Interface variants of a minibinder against Chloroflexota ribonuclease H

The binder covers a surface of ribonuclease H from Chloroflexota made up of an exposed β-strand edge, the helices beside it and the nearby loops, including the N-terminus. The effects reported here are expectations drawn from computed structures, not measurements, and real binding may differ.

Target sequence: MPRAATPDYVIIFDGGSRGNPGPGYGSYIIRTRDGREDRRRLNFDETMTSNEAEYRTLIAALEDLIGRIQRTGKDPSAFTLEIRGDSQLVLAQLQGTFRVRAPHLRPLQQAAHERLSRFRRVRLVWQPREASASELGH

Starting binder sequence: MKDVTAKFYRVEEDGKYFLIVEVNYENFQLKFIVPLKDGSEEAFKKEKAKIEEFLESFFIEYQEL

Predicted starting complex, target first:
Amino acid sequence: MPRAATPDYVIIFDGGSRGNPGPGYGSYIIRTRDGREDRRRLNFDETMTSNEAEYRTLIAALEDLIGRIQRTGKDPSAFTLEIRGDSQLVLAQLQGTFRVRAPHLRPLQQAAHERLSRFRRVRLVWQPREASASELGH
Amino acid sequence: MKDVTAKFYRVEEDGKYFLIVEVNYENFQLKFIVPLKDGSEEAFKKEKAKIEEFLESFFIEYQEL
């Protein structure tokens, strides 16, 4: 990994479905600067595309993190955030420069982008699925 | 295209080679960390072309409602 300033928080996420569309699932890790990690696994109990599951997983992770920050009396704008995922399309769409054609994805992209925009700086990192799966404990 | 910048470079880390792509827009950075087969220019150009093709489609206005 190239040298970079350590972010205050790292979210590593992965979402999917059994079939595309199919029952949605996901998992995420929230890692703090001091190296502590919290893991969560999700079952969405509804049929969705794999991209929907990716977005919903990230939104759940962001809501979790923002909630933690707020419970300490602080605001996300004080913190830097790194997001790691294995979907090039989803990460590129999250940056906010690309229109989302699929009507079911547009509100999800907007919700995720709005939450990300609350942070001081955001780095979206794509890396191969094998690396993400290793970090998530698959 | 908006104020989007992209930078492509190769790094070596622990005997492995990577293509690094950094796309900057506002307070967001999108970073690709792409494993390369080896340190050759051929490997670099091959993976760079794939990311360039993806980024071109990313910025093309074919997705609308």

In the starting model, the third strand of the 65-residue binder pairs with the target strand through backbone hydrogen bonds to Val122, Leu124 and Trp126, while the binder helix rests against target Gln88, Ala92 and Phe98. Each round mutates the baseline, meaning the best binder so far, and is compared with it.

Round 1 tests Asn27→Trp/Ile51→Ser. Asn27, in a loop, shares a backbone hydrogen bond with target Val122, and Ile51, in the helix, grazes target Gln88. When the pair is applied, contact with the target is expected to weaken, so the baseline stands. The variant cannot be placed reliably on the target, which leaves the responsible mutation unidentified.

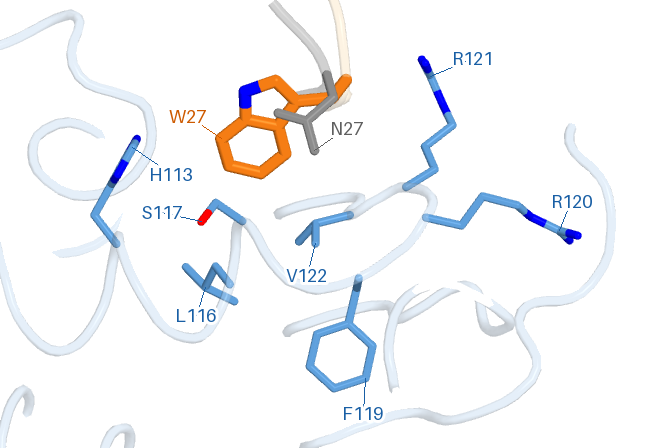
Binder Asn27→Trp near target His113, Ser117 and Val122, with the old side chain in gray, the new one in orange and target residues in blue. Dashes in these pictures mark polar contacts in a single prediction; a bond that most other predictions lack is treated as absent in the text.

Round 2 introduces Ile33→Met/Gln63→Phe. Ile33, on the third strand, lies against target Met1 and Val125 and pairs with the Trp126 backbone; loop residue Gln63 has no lasting contact. With these mutations, the binder likely ranks below the baseline, and neither is kept. No dependable complex emerges. A flexible methionine or an exposed phenylalanine could be unfavorable, but their effects cannot be separated.

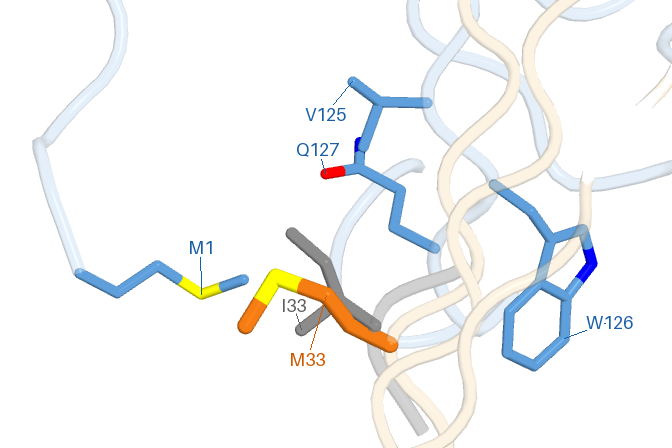
Binder Ile33→Met beside target Met1, Val125 and Trp126.

Round 3 combines Leu30→Phe/Leu65→Lys. Leu30, on the third strand, sits among target Leu91, Ala92 and Leu124, and the terminal Leu65 touches target Arg101. In terms of predicted binding, the pair makes the binder inferior to the baseline and is dropped. The binding mode becomes uncertain, perhaps because an aromatic ring fits poorly in the hydrophobic space that leucine occupies.

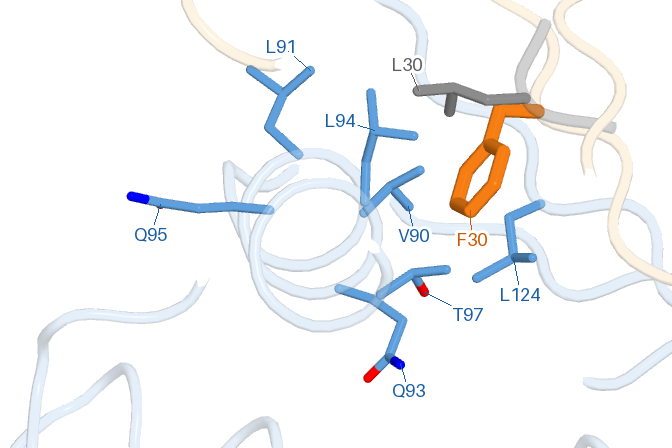
Binder Leu30→Phe among target Leu91, Gln95 and Leu124.

Round 4 examines Gln29→Arg/Ile51→Met. Gln29 pairs with the backbone of target Val122 and Leu124 and leans on Arg123, while Ile51 just reaches target Gln88. Versus the baseline, the variant is predicted to bind about equally well and is not adopted. Arg29 retains only the Leu124 bond, and Met51 still only brushes Gln88. The contacts do not explain why these losses cost so little.

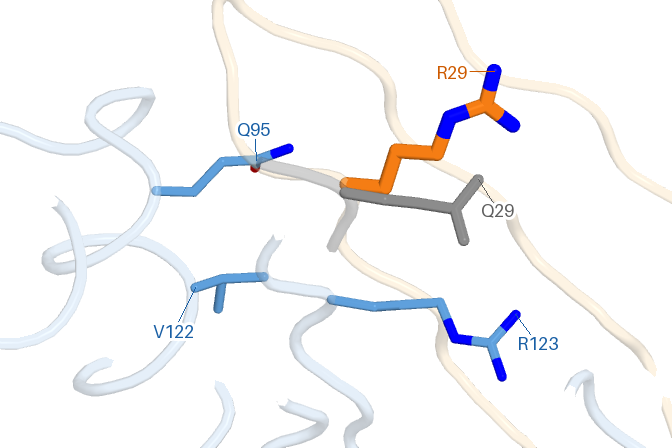
Binder Gln29→Arg near target Gln95, Val122 and Arg123.

Round 5 tests Tyr25→Met/Ile60→Leu. Tyr25, on the second strand, covers target Gln95 and Thr97, whereas loop residue Ile60 has no consistent partner. When both are applied, modelled contact with the target should weaken, and the baseline is retained. No trustworthy placement is obtained, though losing a broad ring over the end of the target helix is a plausible cause.

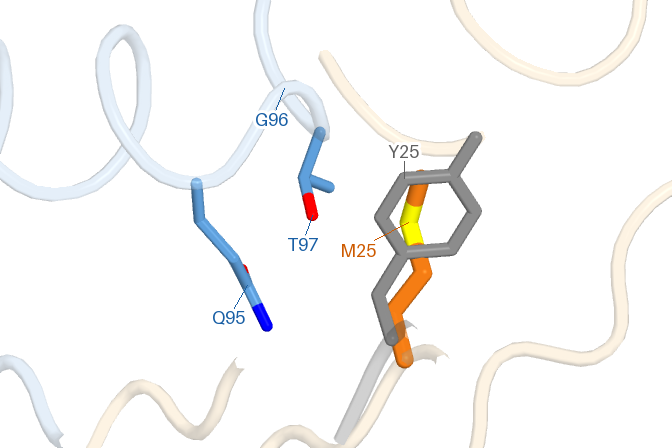
Binder Tyr25→Met beside target Gln95, Gly96 and Thr97.

Round 6 introduces Phe54→Tyr/Glu64→Arg. Phe54, in the helix, presses against target Gln88 and Ala92, and Glu64, in the tail, skims target Arg99. With this pair, the binder likely falls below the baseline, which stays in place. Its position on the target is unresolved. The added hydroxyl may be hard to bury, although the charge reversal could also matter.

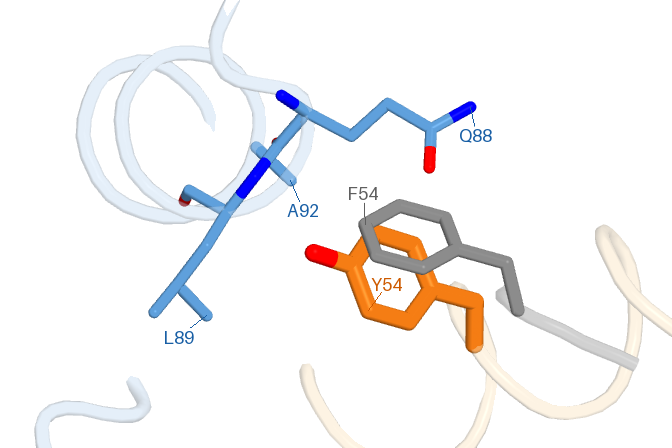
Binder Phe54→Tyr near target Gln88, Leu89 and Ala92.

Round 7 combines Leu30→Phe/Gln63→Glu, changing the leucine that meets target Leu91, Ala92 and Leu124 and a tail residue with no stable contact. For target binding, the combination presumably leaves the modelled binder inferior to the baseline, and it is set aside. Again there is no reliable complex. Suspicion falls on Phe30, the mutation shared with round 3.

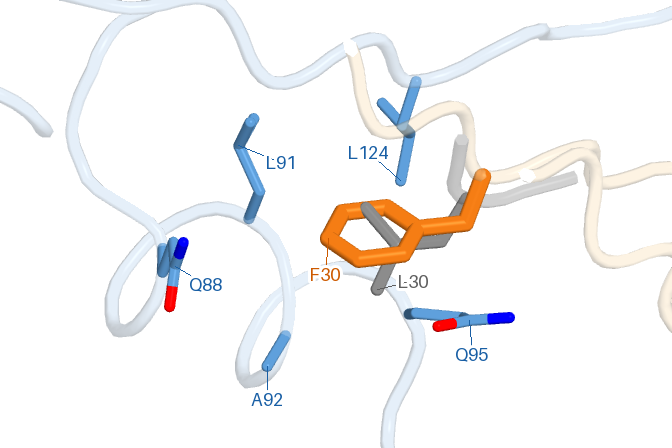
Binder Leu30→Phe among target Leu91, Ala92 and Leu124.

Round 8 examines Asn27→Lys/Phe58→Ile. Asn27 contributes its backbone bond to target Val122, and the helical Phe58 contacts target Ala92, Thr97 and Phe98. Versus the baseline, this variant is predicted to bind far better, and both mutations are carried forward. Lys27 keeps the Val122 bond, lies against target Ser117 and hydrogen-bonds to the backbone of Ser117 and Phe119. Ile58 touches only Phe98, and binder Lys31 is no longer close to the like-charged target Arg123. Lysine plausibly suits the free carbonyls at the end of a target helix, but neither mutation is tested alone.

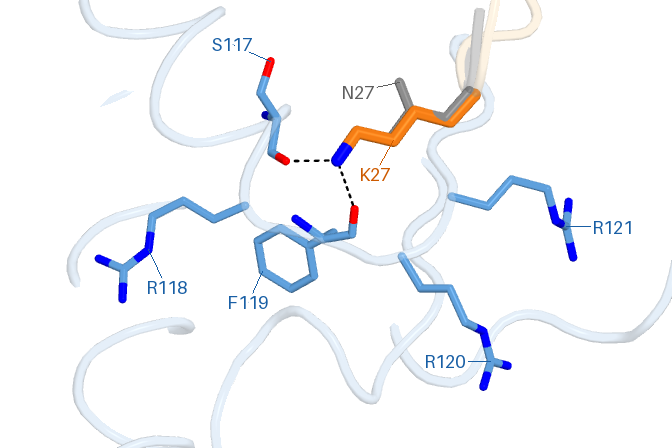
Binder Asn27→Lys beside target Ser117, Phe119 and Arg120.

Round 9 tests Leu30→Phe alone, at the position facing target Leu91, Ala92 and Leu124. When it is applied, contact with the target is expected to weaken greatly, so leucine stays. The binder again has no well-defined placement. This time the loss belongs to position 30, suggesting that the space between the target's helix and strand is too tight for phenylalanine.

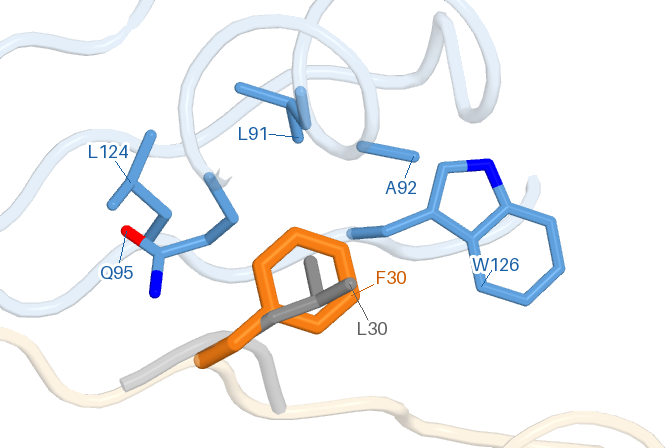
Binder Leu30→Phe with target Leu91, Ala92, Leu124 and Trp126.

Round 10 introduces Lys31→Ile/Ile51→Tyr. Lys31, on the third strand, pairs with the backbone of target Leu124 and Trp126 and rests on Val125; Ile51 hardly reaches target Gln88. With these mutations, the binder likely ranks far above the baseline and replaces it. Ile31 preserves the lysine's contacts, while Tyr51 lies against Gln88 and hydrogen-bonds to it. Binder Ile20 gains contact with target Pro2, although binder Gln29 and Ile33 lose their packing against Arg123 and Val125, respectively. The gain may reflect tyrosine's longer reach, an uncharged, strand-favoring residue near target Arg123, or both.

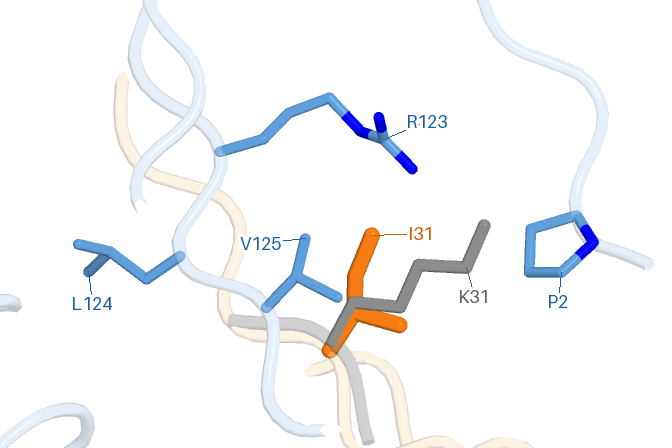
Binder Lys31→Ile near target Pro2, Arg123 and Val125.

Round 11 combines Ile33→Leu/Ile60→Glu. In this baseline, Ile33 touches target Met1 and Gln127 and pairs with Trp126, and Ile60 rests on target Phe98. In terms of predicted binding, the pair makes the binder inferior to the baseline and is discarded. Leu33 loses Gln127, and Glu60 trades Phe98 for a glancing contact with target Arg99. Binder Val4 and Tyr25 also leave target Thr97, and binder Lys2 shifts from Gly96 to Phe98. A charge at position 60 may unsettle packing along this target loop, though Leu33 could contribute.

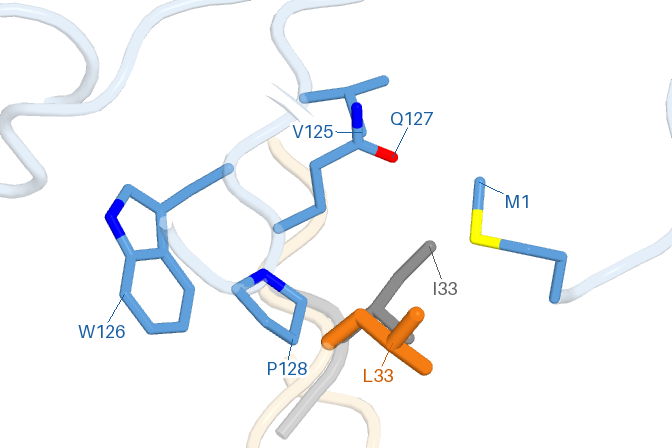
Binder Ile33→Leu beside target Met1, Trp126 and Gln127.

Round 12 examines Phe59→Gly, in the loop after the binder helix, where the ring lies against target Arg101. Versus the baseline, the variant is predicted to bind better and becomes the new baseline. Gly59 only brushes target Thr97 and Phe98, so direct contacts do not account for the gain. Glycine may let the chain turn more easily as it leaves the helix.

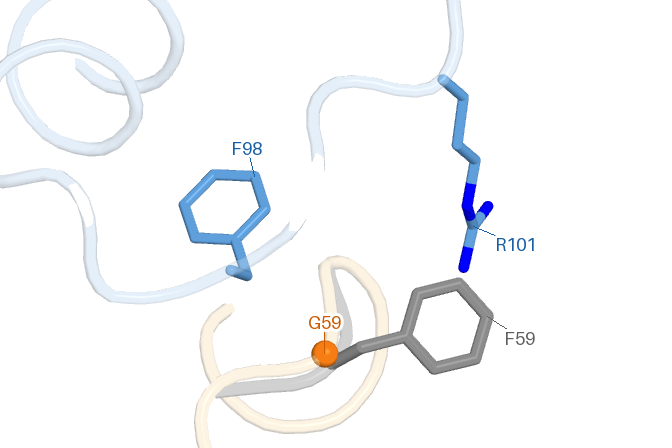
Binder Phe59→Gly near target Phe98 and Arg101.

Round 13 tests Ile31→Val/Gly59→Trp. Ile31 pairs with the target strand and covers Val125, while Gly59 skims target Thr97 and Phe98. When the pair is applied, modelled binding should weaken, and neither mutation is retained. Val31 keeps the strand contacts and adds target Arg123, but Trp59 scarcely reaches Thr97. In the binder tail, Tyr62 replaces Ile60 against Phe98, and Glu61 meets target Arg101. A penalty for bulk at position 59 would agree with round 12, although valine's part is unknown.

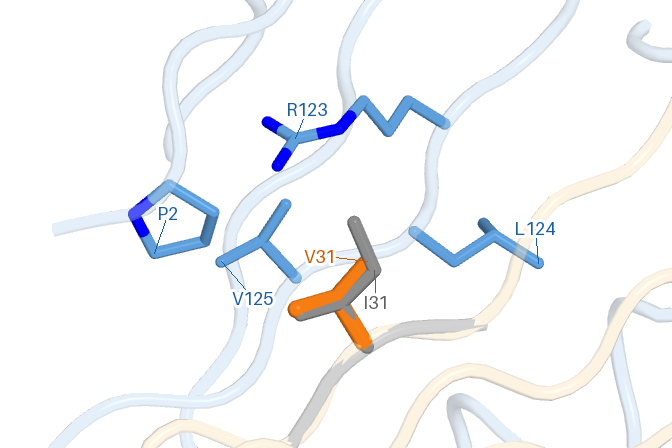
Binder Ile31→Val near target Arg123, Leu124 and Val125.

Round 14 introduces Glu13→Phe/Ile20→Val. Glu13, on the first strand, touches target Met1 and hydrogen-bonds to its backbone; Ile20, on the second, contacts target Pro2. With these mutations, the binder likely ranks alongside the baseline, which is kept. Phe13 meets target Glu135 and Leu136 instead, and binder Ile33 also reaches Leu136, while Val20 loses Pro2 and binder Phe18 loses Met1. New contacts near the target's C-terminus may offset those lost at its N-terminus.

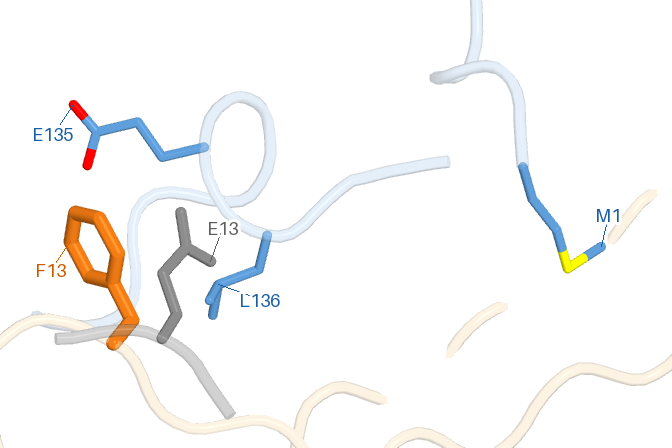
Binder Glu13→Phe with target Met1, Glu135 and Leu136.

Round 15 examines Gln29→Glu. The glutamine pairs with target Val122 and Leu124 and here hydrogen-bonds to Arg123. In terms of predicted binding, the mutation leaves the binder on par with the baseline and is not adopted. Glu29 keeps the backbone pairing and forms a salt bridge with Arg123. The cost of stripping water from the charges may cancel the benefit of this ion pair.

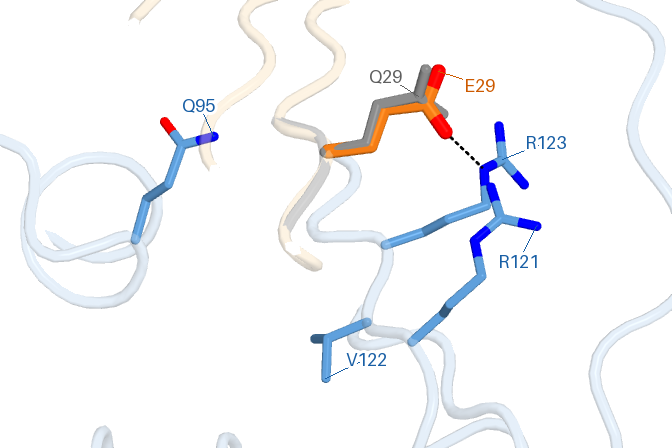
Binder Gln29→Glu beside target Val122 and Arg123.

Round 16 combines Val4→Thr/Tyr25→Gln. Val4, in the binder's N-terminal loop, touches target Thr97, and Tyr25 spans target Gln95 and Thr97. Versus the baseline, the variant is expected to bind worse and is dropped. Thr4 has no persistent contact, Gln25 only grazes Gln95, and binder Lys2 loses its hydrogen bond to target Gly96. Binder Phe28 and Ile31 also lose packing against target Ser117 and Val125, respectively. Together with round 5, this suggests that the tyrosine ring matters, although neither round isolates it.

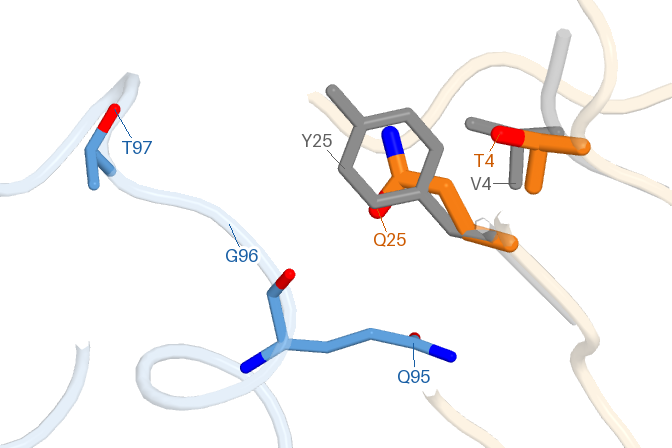
Binder Val4→Thr/Tyr25→Gln near target Gln95, Gly96 and Thr97.

Round 17 tests Ile33→Asn, where the isoleucine touches target Met1, Pro2 and Gln127 and pairs with Trp126. When it is applied, modelled binding should persist essentially unchanged, and the baseline stands. Asn33 keeps the pairing and the Gln127 contact and adds a hydrogen bond to the Trp126 backbone, which may compensate for lost packing at the target's N-terminus. This tolerance cautions against blaming position 33 alone for rounds 2 and 11.

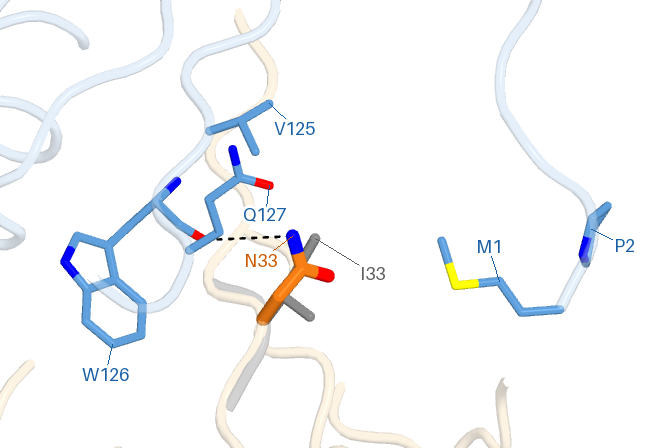
Binder Ile33→Asn with target Met1, Pro2, Trp126 and Gln127.

The best design overall is the baseline set in round 12. It carries Asn27→Lys/Lys31→Ile/Ile51→Tyr/Phe58→Ile/Phe59→Gly and is predicted to bind far better than the starting binder, with a confidently modelled interface.

Final binder sequence: MKDVTAKFYRVEEDGKYFLIVEVNYEKFQLIFIVPLKDGSEEAFKKEKAKYEEFLESIGIEYQEL

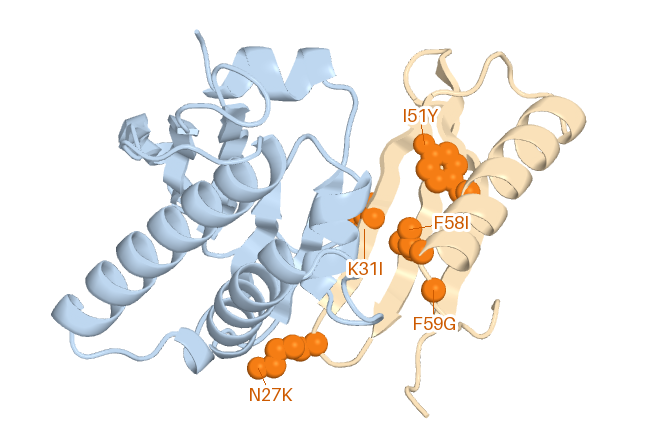
The final complex, with the target in pale blue, the binder in pale orange and side chains that differ from the start as orange spheres.

Against this target, the predictions favor a binder whose residues 27 to 33 pair with the backbone of target Val122, Leu124 and Trp126, with Phe28, Leu30 and Phe32 forming a hydrophobic face toward the adjoining helices. The clearest preferences, each isolated by a single mutation, are leucine over phenylalanine at binder position 30 and glycine over phenylalanine at 59. Paired mutations support lysine at 27 to reach the backbone of target Ser117 and Phe119, isoleucine at 31 over Val125, tyrosine at 51 against Gln88 and isoleucine at 58 against Phe98. They also favor keeping binder Val4, Tyr25 and Ile60 along the target stretch from Gln95 to Phe98, and Phe54 beside target Gln88.

Binder positions 13, 20 and 29 tolerate the replacements tried, and 33 accepts asparagine, but an added salt bridge at 29 or hydrogen bond at 33 brings no predicted gain. The predictions argue most strongly against an aromatic ring at position 30, then against bulk at 59, and more tentatively against losing the ring at 25, adding a hydroxyl at 54 or placing a negative charge at 60.